The target is a Bifidobacteriaceae protein annotated as the antitoxin component of a toxin-antitoxin system, and the chain used here may be a single domain of it. Its binding site is a mostly helical surface on which nonpolar side chains lie among charged ones.

The target has the sequence: MSKSNKTNDMVHVAAIRKYLRTAEKFITNVNFDEFTQDEEKQYAVAHAIEQAGENVKKLSTSFRKNVNNVEWREIAGMRDCIVHNYEGIDLEILYFSVKQDSKKVIEILTEYIDKNKEFYNDDLVDFTRVNKPID

The starting design, a minibinder of 94 residues, has the sequence: SPDLSDDQKRIWEGVLARYLAGALRDYGETPPERFIRRVEKARGYVEIYRLDAEALLAALRARLDDEDRAIIERVANAPGVSDDDRAFLRRALE

In silico complex, binder last:
């Protein structure tokens, strides 16, 4: 696998982890009833899950094959399933998917980053630097 | 009714299997009522979106350990569980 392929995958790995951490932070110490009453958190979590899914779609096939203990298709498709249908967002599926699964995926991605630190830097998660070269 | 693609249906079946399996791992002091509500929600999605119930159940079975199966058996035998919910739970054990 080329160094360029690992650098490109790392961009998306870092983004997925950041968005999942954001989603998890918004529901930390927030029970489901409180979540249903807080539209700002609902939109923030839904956006984070959408962005995580968009980044999953950009991971290489080789990466997803090598890191095979994550349900990549489900992450990529979660937002489209939840909000696709004009019936609004299923807040229960959204909330409990984040609460039940996000820490595990974050841990797997953290282990990957730790083992591949030469491809990682903090600029990968700085969304205010949209014009900064990745390589 | 909503027109999900085959790919979206397969994703939903996996998502619902994880949703149900996660409920078992959150199983605590009053788990039968909490778990049954999740079963009813999942069955509702199967009906509304015409999902493959056997694919959902197969995905769920693949995630269960022996403790999970014991919980499902206990819930399936609890009083007040509807016949449809009980049938679904027993199919998850097959």
């Amino acid at each position: 696998m080329s160094k360029s392929n690992k650098t490109n995958d790392m961009v998306h790995v870092a983004a997925i982890r950041k968005y999942l951490r954001t989603a998890e932070k918004f529901i930390t110490n927030v029970n489901f009833d409180e979540f249903t009453q807080d539209e700002e958190k609902q939109y923030a979590v839904a956006h984070a899950i959408e962005q995580a899914g968009e980044n999953v779609k950009k991971l290489s096939t080789s990466f997803r094959k090598n890191v095979n203990n994550v349900e990549w298709r489900e992450i990529a498709g979660m937002r489209d399933c939840i909000v696709h249908n004009y019936e609004g967002i299923d807040l229960e599926i959204l909330y409990f998917s984040v609460k039940q699964d996000s820490k595990k995926v974050i841990e797997i991605l953290t282990e990957y980053i730790d083992k591949n630190k030469e491809f990682y830097n903090d600029d990968l998660v700085d969304f205010t630097r949209v014009n900064k070269p990745i390589d | 009714s909503p027109d999900l693609s085959d790919d979206q249906k397969r994703i939903w079946e996996g998502v619902l299997a994880r949703y149900l399996a996660g409920a078992l791992r959150d199983y605590g002091e009053t788990p039968p009522e909490r778990f049954i509500r999740r079963v009813e929600k999942a069955r509702g999605y199967v009906e509304i979106y015409r999902l493959d119930a056997e694919a959902l159940l197969a995905a769920l079975r693949a995630r269960l350990d022996d403790e999970d199966r014991a919980i499902i058996e206990r819930v399936a035998n609890a009083p007040g569980v509807s016949d449809d919910d009980r049938a679904f739970l027993r199919r998850a054990l097959e």

All structures here are predicted, and every binding outcome is computed from their interfaces rather than measured.

The nonpolar part of the site includes target M78, C81, I93 and F96, while E71, E74, D90, E92 and D101 supply negative charge. In the starting design, the binder's first helix lays I11, W12, V15 and Y19 against the nonpolar residues, and its second and third helices add mostly polar contacts. Each trial makes one change to the working design, meaning the best design so far.

The first trial makes the change R38L in the binder's second helix, and predicted binding trails far behind that of the working design. The arginine rests on target F96 and donates a hydrogen bond to Q100. Leucine still touches F96 and also meets E92, but cannot make that bond. Binder Y19 loses its hydrogen bond to target E92 as well, so the added nonpolar contact appears to be a poor exchange for the polar ones.

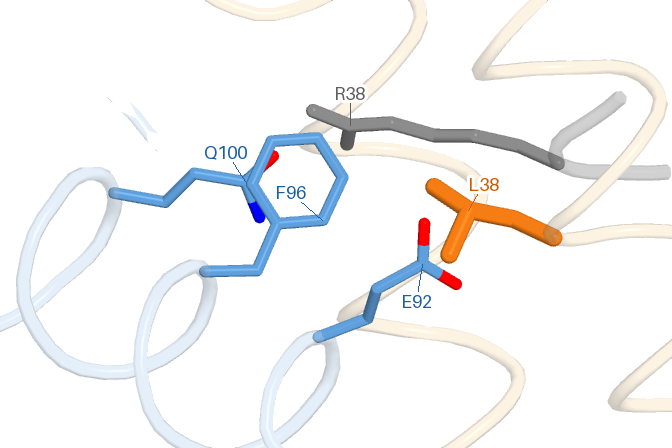
R38L is shown with target E92, F96 and Q100, with the old side chain in gray, the new one in orange and target residues in blue. The close-ups each come from a single predicted structure, whose polar contacts are dashed; the text follows the consensus of the predictions, so the two can differ.

The next change is R18E, in the first helix, which in silico should lower affinity sharply. R18 forms salt bridges with target E74 and D101 and lies against E71. A glutamate would face three acidic residues, making charge repulsion the likely cause, although the variant cannot be placed reliably on the target and its contacts are unknown.

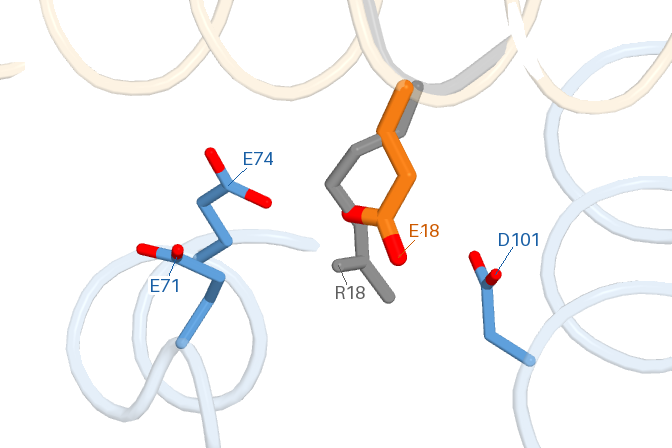
The R18E variant is laid onto the earlier design's pose, beside target E71, E74 and D101.

With K41R, in the second helix, the variant wins on predicted affinity against the working design. Lysine and arginine both form salt bridges with target D90 and E92, and the arginine gives up a contact with I93. Its broader charged group may suit the two carboxylates, but the contacts show no clear reason for the gain. K41R is carried forward.

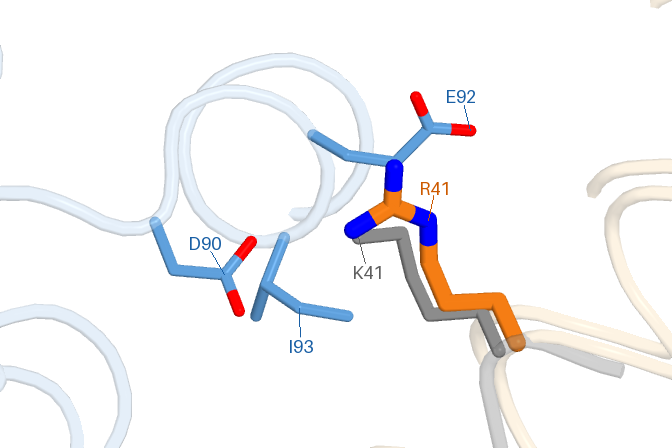
K41R is shown with target D90, E92 and I93.

If P2M is introduced into the loop at the binder's amino terminus, binding is expected to weaken. The proline only grazes target Y86, and methionine finds no lasting partner. Elsewhere, a salt bridge between binder R38 and target E92 disappears. The effect may be indirect, perhaps through loss of the backbone restraint that proline provides.

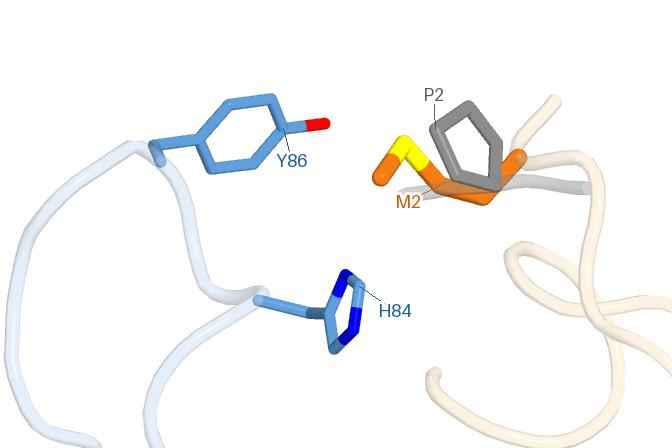
P2M is shown with target H84 and Y86.

The change D7E, in the first helix, leaves predicted binding essentially where it is. The aspartate pairs with target R73, whereas the longer glutamate holds no consistent contact. This suggests that the salt bridge contributes little, as is common for charge pairs exposed to water. The working design keeps D7.

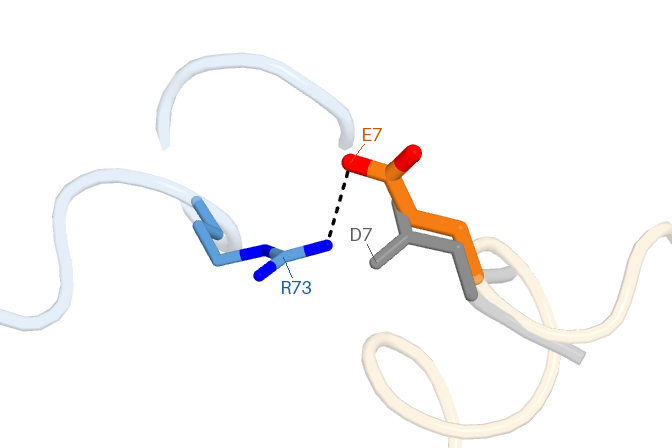
D7E is shown with target R73.

With R37E, in the second helix, modelled engagement of the target intensifies. Neither side chain keeps in touch with the target, but contacts grow along the first helix, where binder V15 reaches target C81 and binder R18 reaches target M78 and S97. Exchanging a positive charge for a negative one may steady the binder's own fold or shift how it sits, though this is only an inference. R37E joins K41R in the working design.

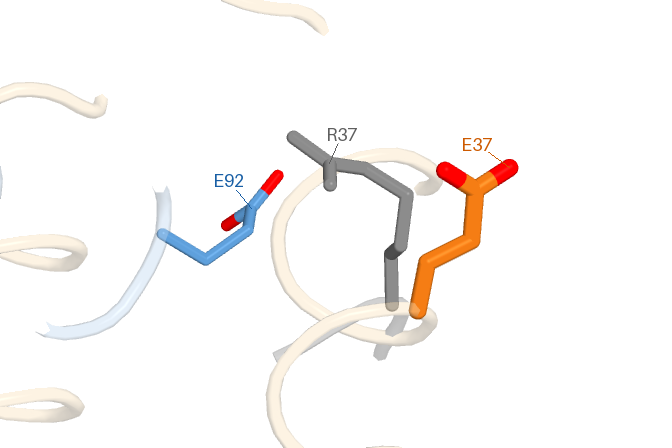
R37E is shown with target E92.

The following trial, R41K, restores the original lysine, and its predicted binding resembles that of the working design. Here the arginine bridges to target D90 and leans on E92, while lysine bridges to both and binder R38 loses its own bridge to E92. One charge pair may simply replace another. Since the earlier advantage of arginine does not recur alongside E37, it seems to depend on the surrounding sequence. R41 stays.

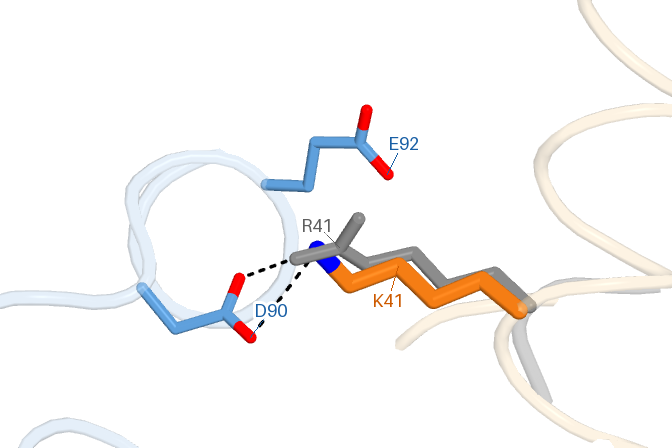
R41K is shown with target D90 and E92.

In silico, D26F in the first helix should lower affinity greatly. The aspartate lies against target F96 and forms a salt bridge with K99. Phenylalanine spreads over target N31, F32, Y95 and F96, but the bridge is gone and binder R38 leaves F96. The wider contact apparently cannot repay the lost charge pair and the disturbed packing.

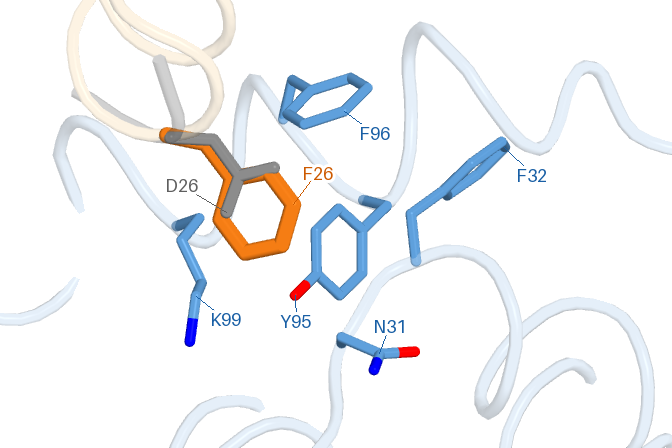
D26F is shown with target N31, F32, Y95, F96 and K99.

A turn earlier in the same helix, the A23M variant loses heavily on predicted affinity against the working design. Alanine already touches target F96, and methionine gains no further partner. Among several shifts elsewhere, binder R38 again parts from F96. A plausible reading is that the space beside this ring fits a methyl group and is crowded by a long side chain.

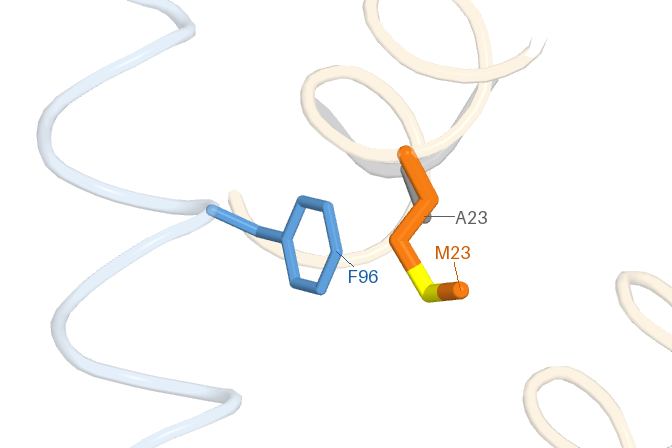
A23M is shown with target F96.

If Y45D is made in the second helix, binding is predicted to weaken severely. The tyrosine rests on target H84 and I93 and forms a hydrogen bond with D90. Aspartate keeps none of these contacts, and binder W12 also slips from target I93. The new side chain is probably too short to fill the space, and its charge is ill suited to the neighbourhood of D90.

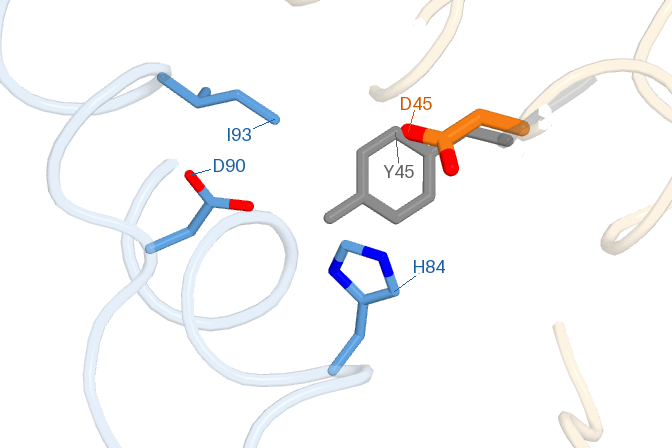
Y45D is shown with target H84, D90 and I93.

The change R41Q pushes predicted binding steeply downward. Glutamine can donate hydrogen bonds, but lacks the charge with which arginine pairs with target D90 while lying against E92. That loss probably contributes, but the variant has no dependable placement on the target from which to judge.

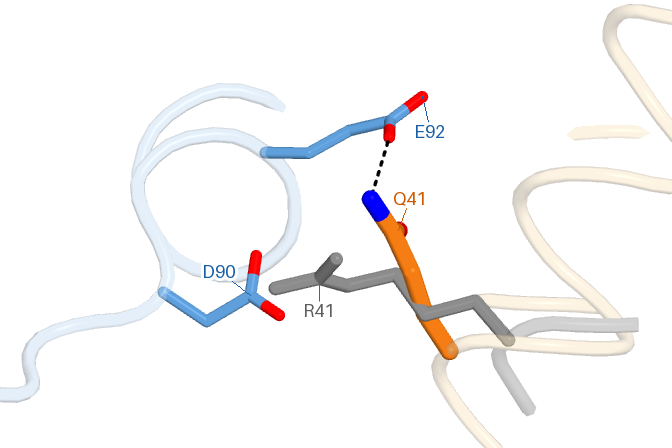
R41Q is shown with target D90 and E92.

With A21V, in the first helix, computed engagement of the target strengthens. Neither alanine nor valine makes a persistent contact with the target, and the only differences elsewhere are losses: binder W12 leaves target I93, and binder R63 gives up a salt bridge to target D101. The contacts therefore do not explain the gain, which might arise from packing within the binder. A21V is carried forward with R37E and K41R.

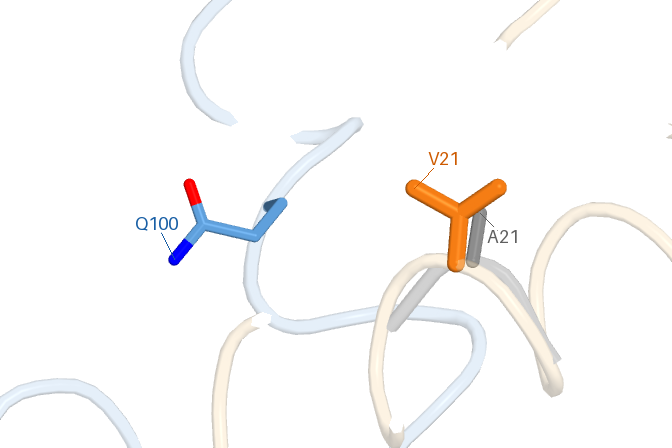
A21V is shown with target Q100.

Predicted binding by the R18Y variant falls far short of that of the working design. At this stage the arginine bridges to target E74 and D101 and also lies along M78 and S97. Tyrosine touches target E71, E74, S97 and D101, yet forms neither salt bridge. Taken with R18E, this suggests that the acidic cluster needs a positive charge and that filling the space is not enough.

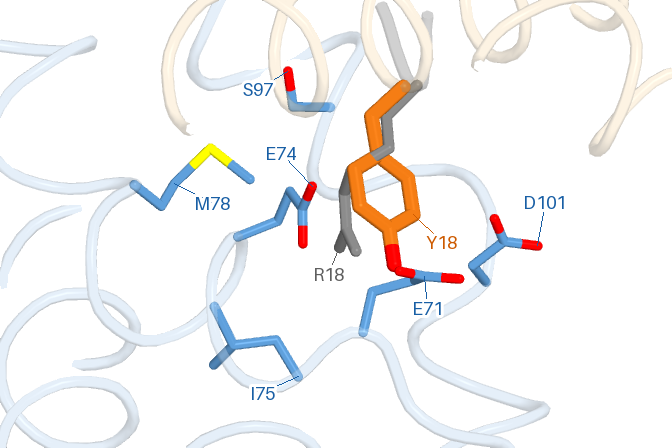
R18Y is shown with target E71, E74, I75, M78, S97 and D101.

In silico, V15H in the first helix should reduce affinity by a wide margin. Valine sits against target M78 and C81. Histidine keeps both contacts, touches E74, and adds hydrogen bonds to the E74 backbone and to S97. However, binder R18 loses target M78, and binder A23 loses target F96. The larger, polar ring probably unsettles a close nonpolar fit, and its new bonds may only replace those it would make with water.

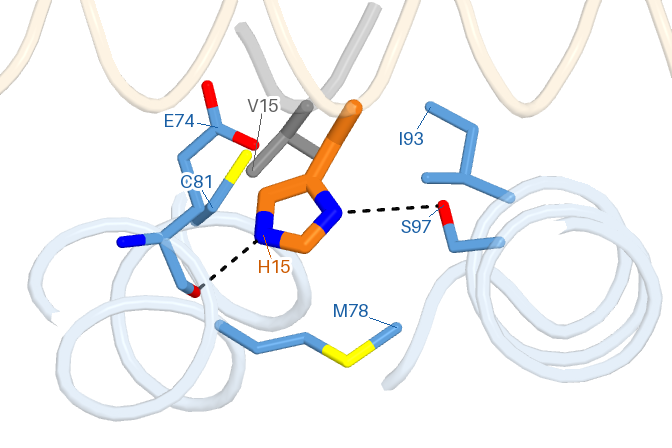
V15H is shown with target E74, M78, C81, I93 and S97.

Against the working design, the Y27V variant, also changed in the first helix, loses substantially on predicted affinity. The tyrosine lies against target F96. Valine is much shorter and less favourable in a helix, so it may fail to reach the ring or may disturb the binder's fold. The modelled complex is too uncertain to distinguish these explanations.

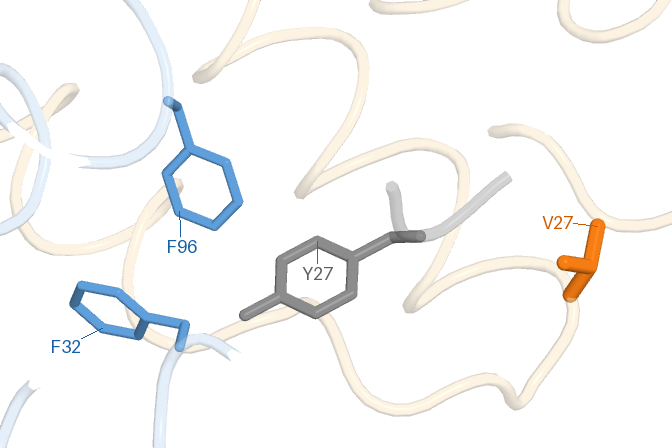
The Y27V variant is laid onto the earlier design's pose, beside target F32 and F96.

If R41M is introduced, binding is expected to weaken. Methionine preserves the arginine's contact with target E92 but not its salt bridge to D90, and binder Y45 comes away from target I93. Both neutral replacements at position 41 thus fare worse while lysine ties, which points to a need for positive charge. Methionine may cost less than glutamine because its flexible nonpolar chain better imitates the stem of arginine.

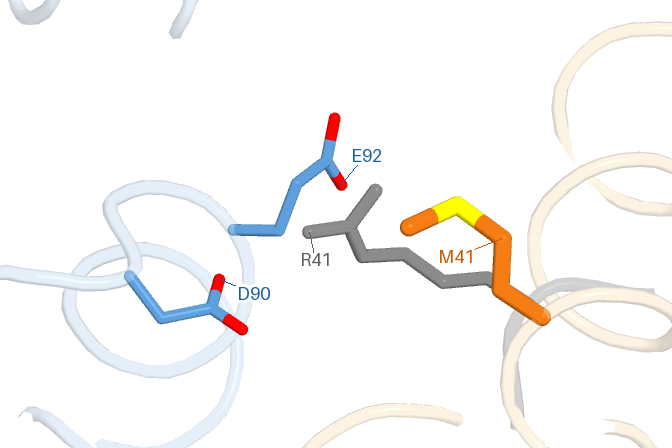
R41M is shown with target D90 and E92.

The change D26E moves predicted binding in neither direction to any real extent. Glutamate retains the aspartate's salt bridge to target K99 and its contact with F96, and adds packing and a hydrogen bond with Y95. Meanwhile binder Y49 no longer rests on target H84, which may offset the addition. Set beside D26F, the result suggests that charge matters more here than length. D26 is retained.

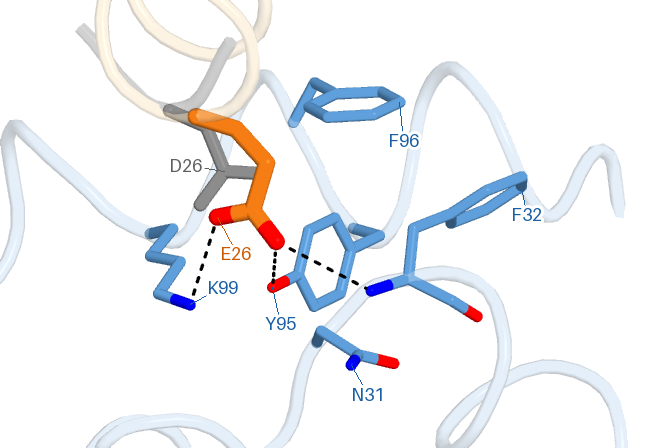
D26E is shown with target N31, F32, Y95, F96 and K99.

The best design overall carries A21V, R37E and K41R. It is predicted to bind far better than the starting design, and its interface is modelled with confidence.

Its sequence is: SPDLSDDQKRIWEGVLARYLVGALRDYGETPPERFIERVERARGYVEIYRLDAEALLAALRARLDDEDRAIIERVANAPGVSDDDRAFLRRALE

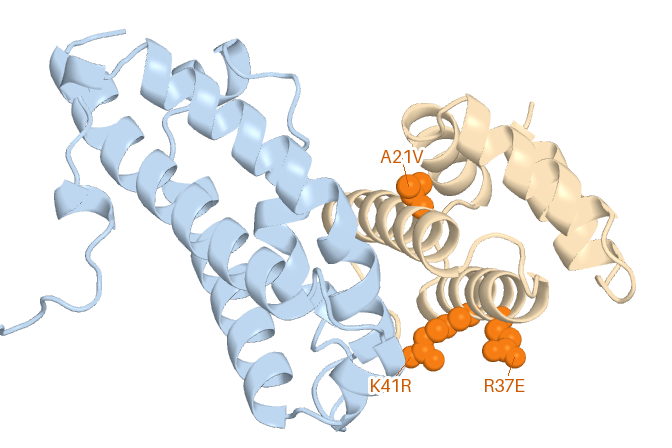
The final complex is shown with the target in pale blue, the binder in pale orange and the side chains changed by A21V, R37E and K41R as orange spheres.

The predictions favor a binder that covers the target's nonpolar residues closely and meets the neighbouring charges with their opposites. On the first helix, this means a compact nonpolar residue at position 15 against target M78 and C81, arginine at 18 for target E74 and D101, and either acidic residue at 26 for target K99. Target F96 is served by the binder's small A23 and aromatic Y27, together with Y19, which like I11 and W12 belongs to the interface but is untested. On the second helix, the predictions favor arginine at 38, a positive side chain at 41 for target D90 and E92, and tyrosine at 45 across target H84, D90 and I93. They also favor V21 and E37 in the binder, although neither holds a direct contact, and proline over methionine at position 2.

The changes to avoid, on this computed evidence, are those that remove the charge at binder positions 18, 26, 38 or 41, put bulkier residues at 15 or 23, or shorten the tyrosines at 27 or 45. At this site, a side chain that touches more of the target can still lower predicted affinity when it costs a charge pair or disturbs its neighbours.